# Designing a minibinder for the S-Ena endospore appendage

Our target is a bacterial protein, the S-Ena type endospore appendage: MCNSQNRDYCCCPSPQIIQEKICGNFRLQEGTSFEVWNAVTDTGVIQGTFEIFSSSINEGVLPITGTINPGAIVITASPGNSVTSTILNPTSFNIEGEQNDSGTYCITLYKRIPQ

We start from this 94-residue minibinder: GLSEKAKELIKELVEKYVKRIKRILDRNGYSAEIEVEYDEEAEGEELELPKKLEDEVYVAGYKIKFKLENEDALKILETIFRPLLKEIKKILNN

Predicted complex (target, then binder):
């Protein structure tokens, strides 16, 4: 893999980039922020795609709201719909909505694994 | 005029959306002043998205006055306002 005749090359393997996908169901409690993911306990993430699907049976007047940090990027999903956002170097993902709002989330993370 | 049922639906929407906006801004550490008052004479005003850090907009007779800390807070407000205006338009078009 390494070219020993090239001064700018290292004989070490390249860092690996892996993809992880995390999906789950949720049922929300009014007034509470549901923390779905945090970079403190899941290190090495360089990019994340965050998806919320709001169940069509949800009866609330407010859409389900997701917040992605840094920058407090907000996404909203109305009943029966999904919303997604891709963020570089994300640090957290939280979901809130009305009492008993339900749905699914999916997170696709790209992680750098050091050698 | 708007029907009494439509007025009740609009009131609920505006109150709940403003409450959600305030909560999200507060949780993310943004200082914001948001005041809501109803003016029946303004029911016909155009529905507008917020565009300035300090301004007022009308939503079906509700005057929403705000003073936001920065452009990030304005983005939050705008993002949550879009689905509000969509729901209001549905009510007004029936």
């Amino acid at each position: 893999m390494c070219n020993s005749q090239n001064r700018d090359y290292c004989c070490c393997p390249s860092p690996q980039i892996i993809q992880e996908k995390i999906c789950g169901n949720f049922r929300l409690q009014e007034g509470t922020s549901f923390e779905v993911w945090n970079a403190v306990t899941d290190t090495g993430v360089i990019q994340g795609t965050f998806e919320i699907f709001s169940s069509s049976i949800n009866e609330g007047v407010l859409p389900i709201t997701g917040t992605i940090n840094p920058g407090a990027i907000v996404i909203t999903a109305s009943p029966g719909n999904s919303v997604t956002s891709t963020i570089l170097n994300p640090t957290s993902f939280n979901i809130e909505g009305e009492q008993n709002d339900s749905g699914t989330y999916c997170i696709t993370l790209y992680k750098r694994i050091p050698q | 005029g708007l029907s009494e049922k439509a007025k009740e639906l609009i009131k609920e929407l505006v109150e709940k959306y403003v409450k959600r906006i305030k909560r999200i801004l507060d949780r993310n550490g943004y200082s914001a002043e948001i005041e809501v008052e109803y003016d029946e004479e303004a029911e016909g005003e155009e529905l507008e998205l917020p565009k300035k850090l300090e301004d007022e907009v009308y939503v079906a007779g509700y005057k929403i006055k705000f003073k936001l800390e920065n452009e990030d807070a304005l983005k939050i407000l705008e993002t949550i306002f879009r689905p509000l205006l969509k729901e209001i338009k549905k009510i007004l078009n029936n």

The site is a patch of strands and loops. The target's strands offer small side chains such as Thr65, Thr67, Val74 and Thr76. One loop presents the nonpolar Val61, Leu62 and Pro63, and nearby lie the acidic Glu59, Glu96 and Glu98. The binder meets this surface with its first and second helices.

Every structure and effect we discuss is computed rather than measured. At each step we alter the running best and compare the result with it.

## 1. Glu71Gln

We begin in the binder's second helix with Glu71Gln, which is predicted to be harmless. Neither side chain makes lasting contact with the target, so the lost charge probably has no partner there to miss it. We keep the starting design.

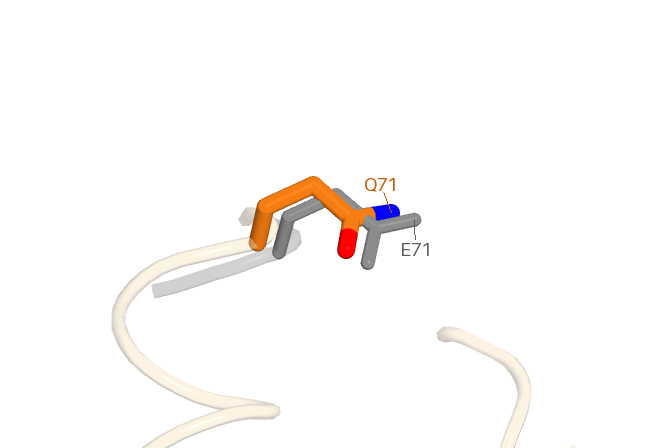
Glu71Gln, with the old side chain gray and the new one orange; target residues, blue in these close-ups, are here too distant to appear. These views use one predicted model apiece and draw its polar contacts as dashes; the description keeps to bonds found in a majority of the models.

## 2. Arg20Val/Tyr30Ser

The pair Arg20Val/Tyr30Ser gives a poorer predicted binder. From the first helix, Arg20 lies against the target's Leu62, Glu96 and Gly97, hydrogen-bonds to Thr65 and the Pro63 backbone, and forms a salt bridge with Glu96. Valine retains only the Leu62 contact.

In a binder loop, Tyr30 grazes the target's Gly71 and Ala72, while serine has no stable contact. Shortening residue 20 looks like the larger loss, but we cannot separate the swaps. Neither is kept.

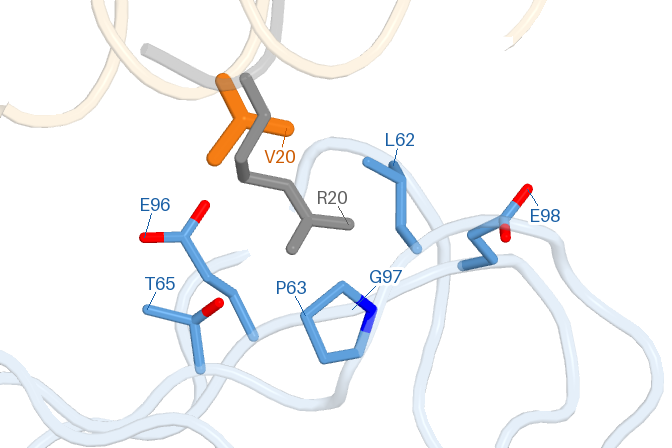
Arg20Val beside target residues Leu62, Pro63, Thr65 and Glu96.

## 3. Lys16Tyr

With Lys16Tyr, in the first helix, predicted binding is much weaker. The lysine rests against the target's Val61 and Leu62 and pairs its charge with Glu98. The tyrosine variant cannot be placed reliably on the target, so we can only infer that a bulky, neutral ring is a poor substitute for a flexible cation. Lysine stays.

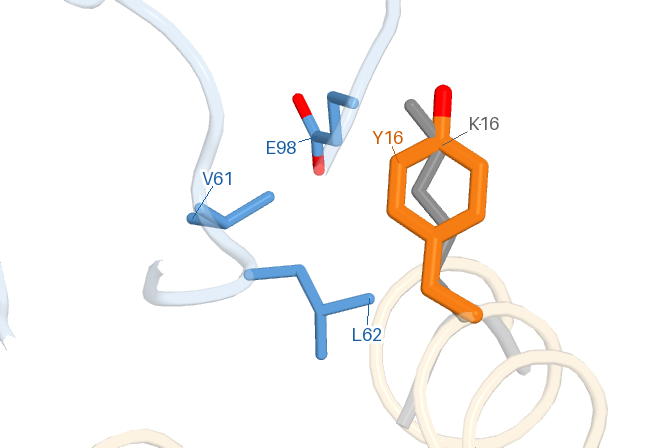
Lys16Tyr with the target's Val61, Leu62 and Glu98.

## 4. Pro83Trp

In the second helix, Pro83Trp is predicted to boost binding. Proline touches the target's Pro63, whereas tryptophan lies against both Pro63 and Thr76 and hydrogen-bonds to the latter. The broad ring plausibly covers surface that proline cannot reach, and removing a proline may also suit the helix.

Other contacts shift, with the target's Glu98 changing partners from the binder's Lys16 to Arg20. This becomes the running best.

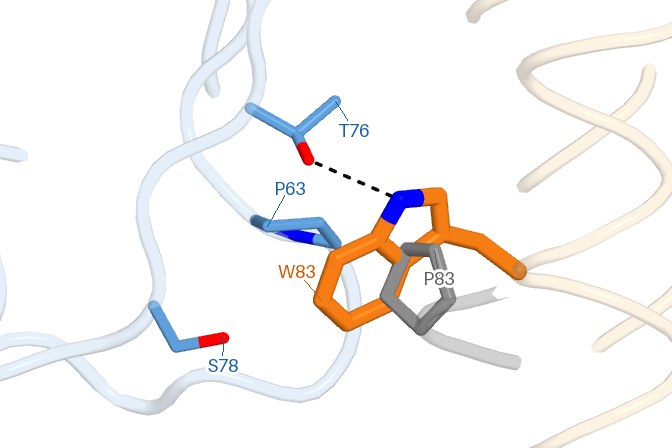
Pro83Trp near target residues Pro63, Thr76 and Ser78.

## 5. Leu53Pro

The predicted effect of Leu53Pro is neutral. This position sits in a binder loop, and neither residue engages the target in any sustained way. Loops often accommodate proline's restricted backbone, which may explain the tolerance. The running best is unchanged.

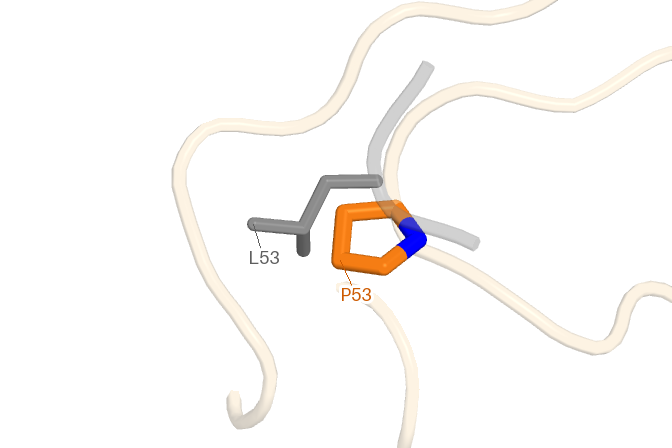
Leu53Pro, with no target residue near enough to show.

## 6. Asn28Lys

Asn28Lys, late in the first helix, is predicted to be harmful. Asparagine touches the target's Thr67 and hydrogen-bonds to Asn69. Lysine does both and adds hydrogen bonds to the backbone of Ile68 and Gly71.

Elsewhere there are gains and losses, including a broken salt bridge between binder Arg20 and target Glu98. The contacts do not clearly explain the result, a reminder that extra hydrogen bonds guarantee nothing. We retain asparagine.

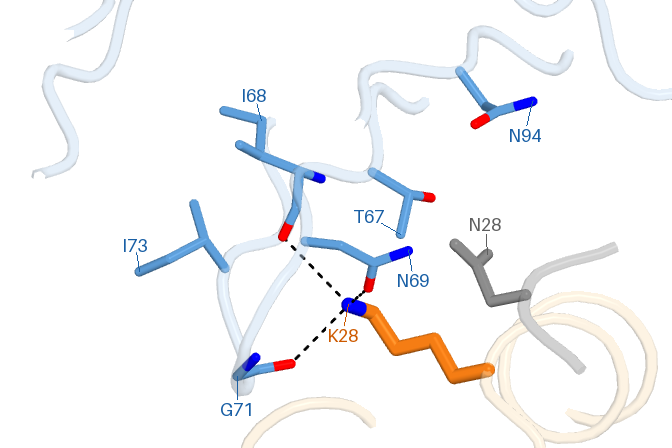
Asn28Lys among the target's Thr67, Ile68, Asn69 and Gly71.

## 7. Ile24Tyr

Ile24Tyr makes a far poorer predicted binder. Isoleucine, on the first helix, sits against the target's Thr65 and Glu96. With tyrosine, no dependable arrangement of the complex emerges. A reasonable guess is that the ring needs more room than the gap between helix and strands allows. We discard the swap.

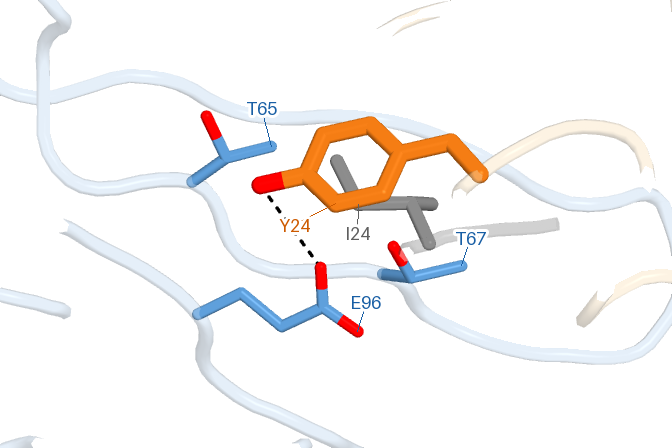
Ile24Tyr with target residues Thr65, Thr67 and Glu96.

## 8. Ile24Asn

At the same position, Ile24Asn leaves predicted binding about the same. Asparagine still touches the target's Glu96, and it hydrogen-bonds to Thr65 where isoleucine simply leans on it. Taken with the tyrosine result, this suggests that size matters more here than polarity. The running best keeps isoleucine.

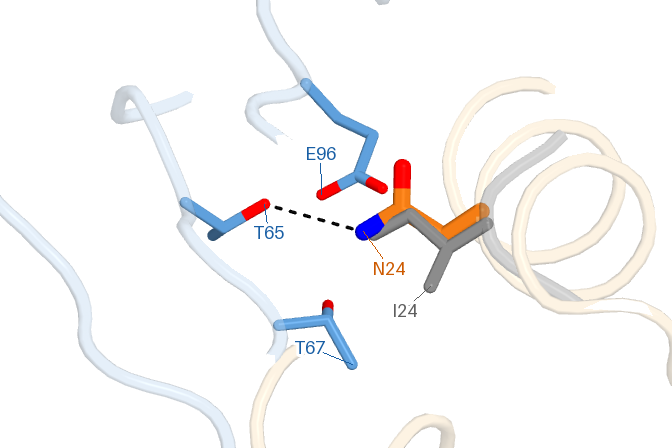
Ile24Asn beside the target's Thr65, Thr67 and Glu96.

## 9. Lys75Phe

On the second helix, Lys75Phe is predicted to diminish binding sharply. Lysine only brushes the target's Gly71 and Ala72, and phenylalanine makes similarly faint contact with Ala72 and Val74. Such light contacts do not account for so large a drop. We leave lysine in place.

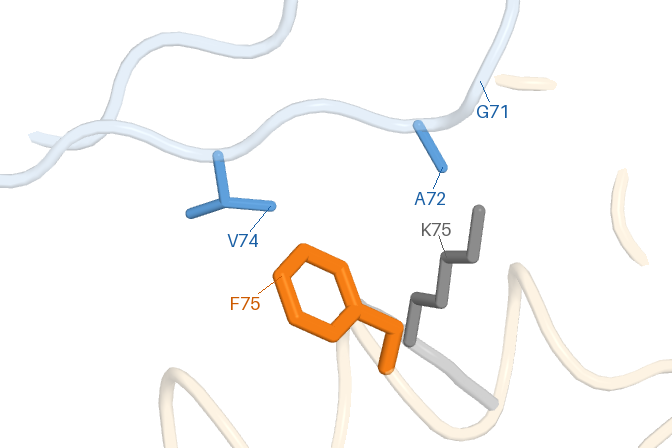
Lys75Phe near target residues Gly71, Ala72 and Val74.

## 10. Trp83Ser

For Trp83Ser, the predicted effect is strongly negative. Serine scarcely reaches the target's Pro63 and Thr76, both of which tryptophan covers, and the hydrogen bond to Thr76 disappears. This suggests that the gain in step 4 involves the ring itself, beyond any benefit of removing proline. Tryptophan stays.

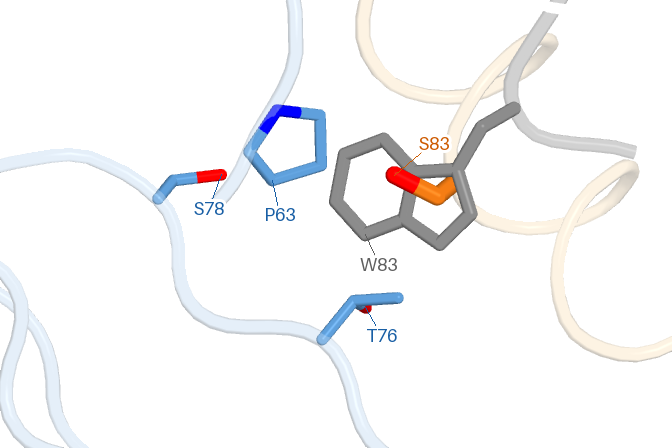
Trp83Ser with the target's Pro63, Thr76 and Ser78.

## 11. Lys16Arg

Back in the first helix, Lys16Arg is predicted to be helpful. In the running best, lysine's only contact is with the target's Leu62. Arginine preserves that and forms salt bridges with both Glu59 and Glu98.

Its longer reach and broad charged tip probably let it join two acidic loops, a charge pairing that tyrosine cannot offer. We carry Arg16 forward alongside Trp83.

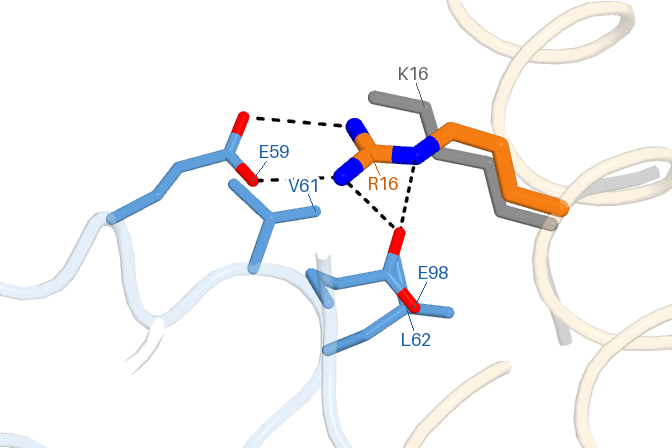
Lys16Arg among target residues Glu59, Val61, Leu62 and Glu98.

## 12. Arg20Lys

Arg20Lys yields a comparable predicted binder. Like arginine, lysine touches the target's Leu62 and hydrogen-bonds to Thr65 and the Pro63 backbone. It adds a bond to the Glu96 backbone but gives up some packing and the salt bridge with Glu98, which the binder's Arg23 picks up. These exchanges may roughly cancel, and we stay with arginine.

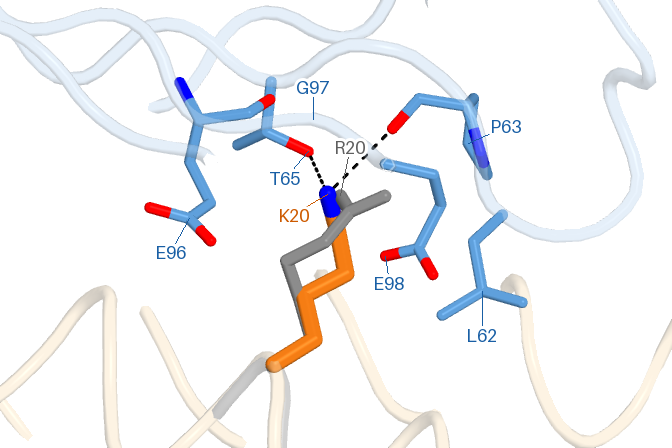
Arg20Lys beside the target's Leu62, Pro63, Thr65, Glu96 and Glu98.

## 13. Arg23Asn/Ile80Gln

With Arg23Asn/Ile80Gln, one swap in each contacting helix, predicted binding is stronger. Arg23 touches the target's Gly31, forms a salt bridge with Glu96 and bonds to the Gly97 backbone; asparagine simply hydrogen-bonds to Glu96. At binder position 80, isoleucine skims the target's Thr65 and Val74, and glutamine skims only Thr65.

Nearby, the binder's Arg27 shifts its packing from target Ser33 to Phe34. None of this offers an obvious reason for the gain, and neither swap can claim it alone. Both enter the running best.

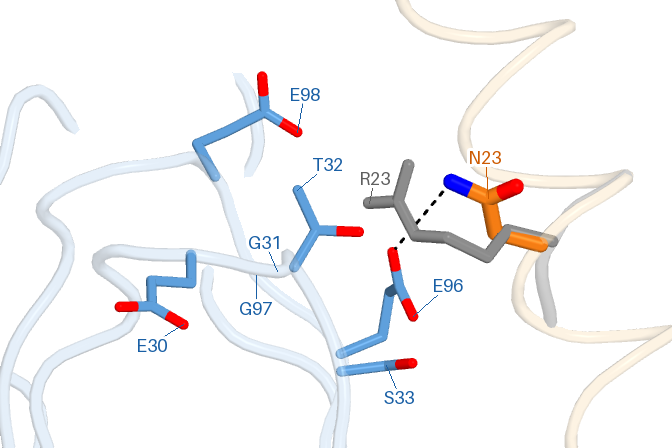
Arg23Asn with target residues Gly31, Glu96, Gly97 and Glu98.

## 14. Tyr17Lys/Trp83Phe

Together, Tyr17Lys/Trp83Phe are predicted to be very harmful. On the first helix, Tyr17 lies against the target's Leu62 and hydrogen-bonds to the Val61 backbone; lysine keeps only the Leu62 contact. Phenylalanine at binder position 83 still meets the target's Pro63 and Thr76, though with a smaller ring.

The missing bond, the reduced aromatic surface or both could be responsible, so we cannot judge either swap alone. We keep neither.

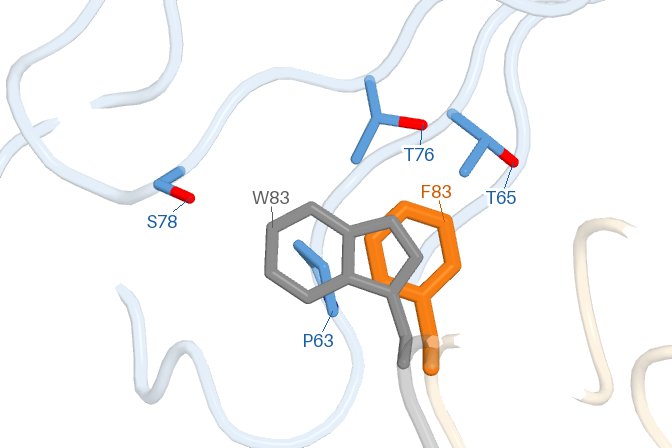
Trp83Phe near the target's Pro63, Thr65, Thr76 and Ser78.

## 15. Trp83Lys

Predicted binding is far weaker with Trp83Lys. Lysine reaches the target's Thr76 but loses the contact with Pro63. Length alone seems insufficient, perhaps because a thin, charged chain cannot lie across a proline ring as a flat aromatic face can. The swap is dropped.

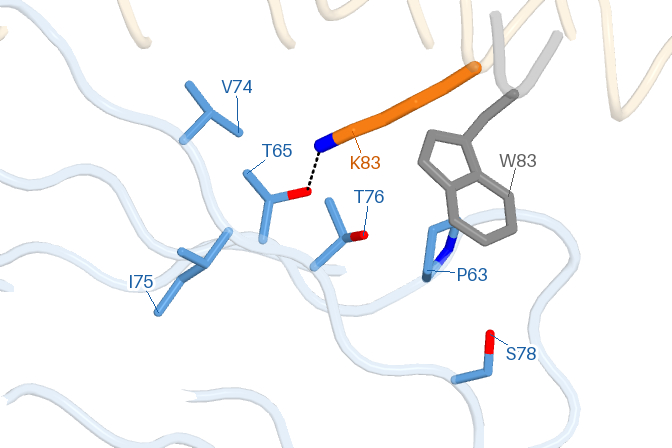
Trp83Lys with target residues Pro63, Val74, Thr76 and Ser78.

## 16. Arg20Met

Arg20Met is predicted to be harmless. Methionine loses all of arginine's hydrogen bonds and its salt bridge, yet stretches along the target's Leu62, Glu96, Gly97 and Glu98. Meanwhile, the binder's Gln80 and Trp83 gain hydrogen bonds to target Thr65 and Thr76, respectively, which may compensate.

Alongside the lysine and valine variants, this suggests that reach matters more than charge at position 20. Arginine remains in the running best.

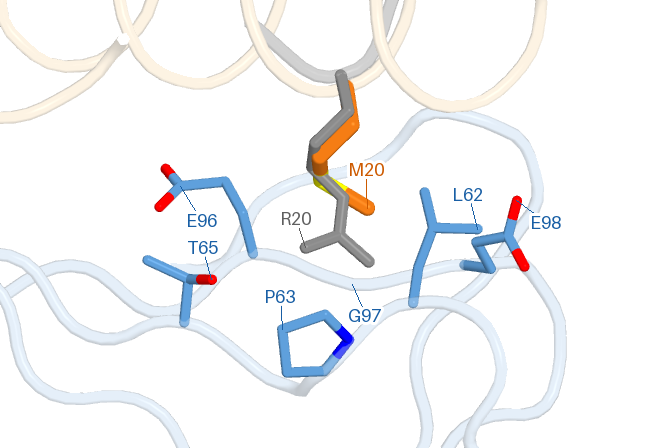
Arg20Met beside the target's Leu62, Glu96, Gly97 and Glu98.

## 17. Trp83Thr

The swap Trp83Thr is predicted to diminish binding. Threonine maintains contact with the target's Pro63 but loses Thr76, the reverse of lysine. The penalty is milder than with serine or lysine, possibly because Pro63 stays covered. We keep tryptophan.

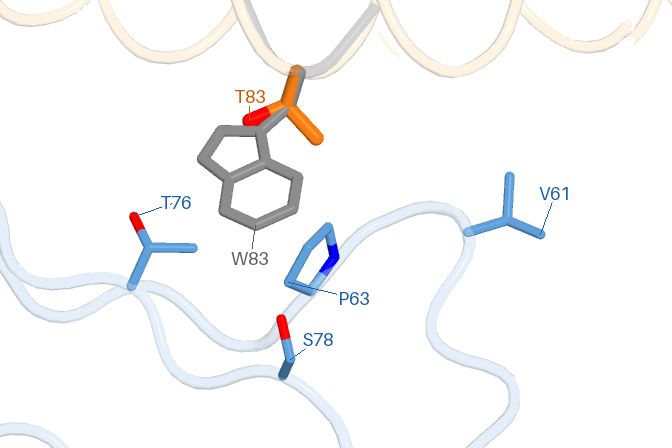
Trp83Thr near target residues Val61, Pro63, Thr76 and Ser78.

## The resulting design and what the target wants

The overall best carries Lys16Arg/Arg23Asn/Ile80Gln/Pro83Trp. It is a far better predicted binder than the start, and its interface is modelled with confidence.

Here is its sequence: GLSEKAKELIKELVERYVKRIKNILDRNGYSAEIEVEYDEEAEGEELELPKKLEDEVYVAGYKIKFKLENEDALKILETQFRWLLKEIKKILNN

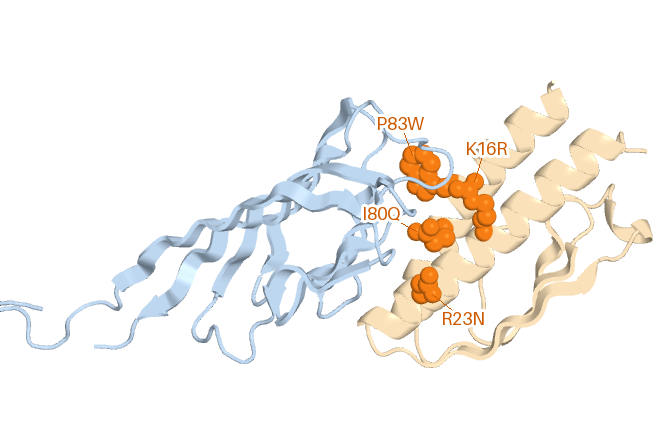
The whole final complex, with the target pale blue, the binder pale orange and the side chains that differ from the start as orange spheres.

On the binder's first helix, the predictions favor arginine at position 16, linking the target's Glu59 and Glu98. Position 20 suits a long, flexible side chain against target Leu62, with arginine, lysine and methionine about equal. Position 24 suits a modest one beside target Thr65, either isoleucine or asparagine, and position 28 prefers asparagine to lysine.

On the second helix, they favor tryptophan at position 83, spanning the target's Pro63 and Thr76. The binder's Asn23 and Gln80 are supported only as a pair, and keeping Tyr17 is prudent, although its role is never isolated.

The predictions argue against tyrosine at binder positions 16 and 24, phenylalanine at 75, and serine, threonine or lysine at 83. Aromatic bulk therefore has to be placed with care: the favored design lays a broad ring over the target's Pro63, stays compact beside Thr65, and brings positive charge to the acidic loops.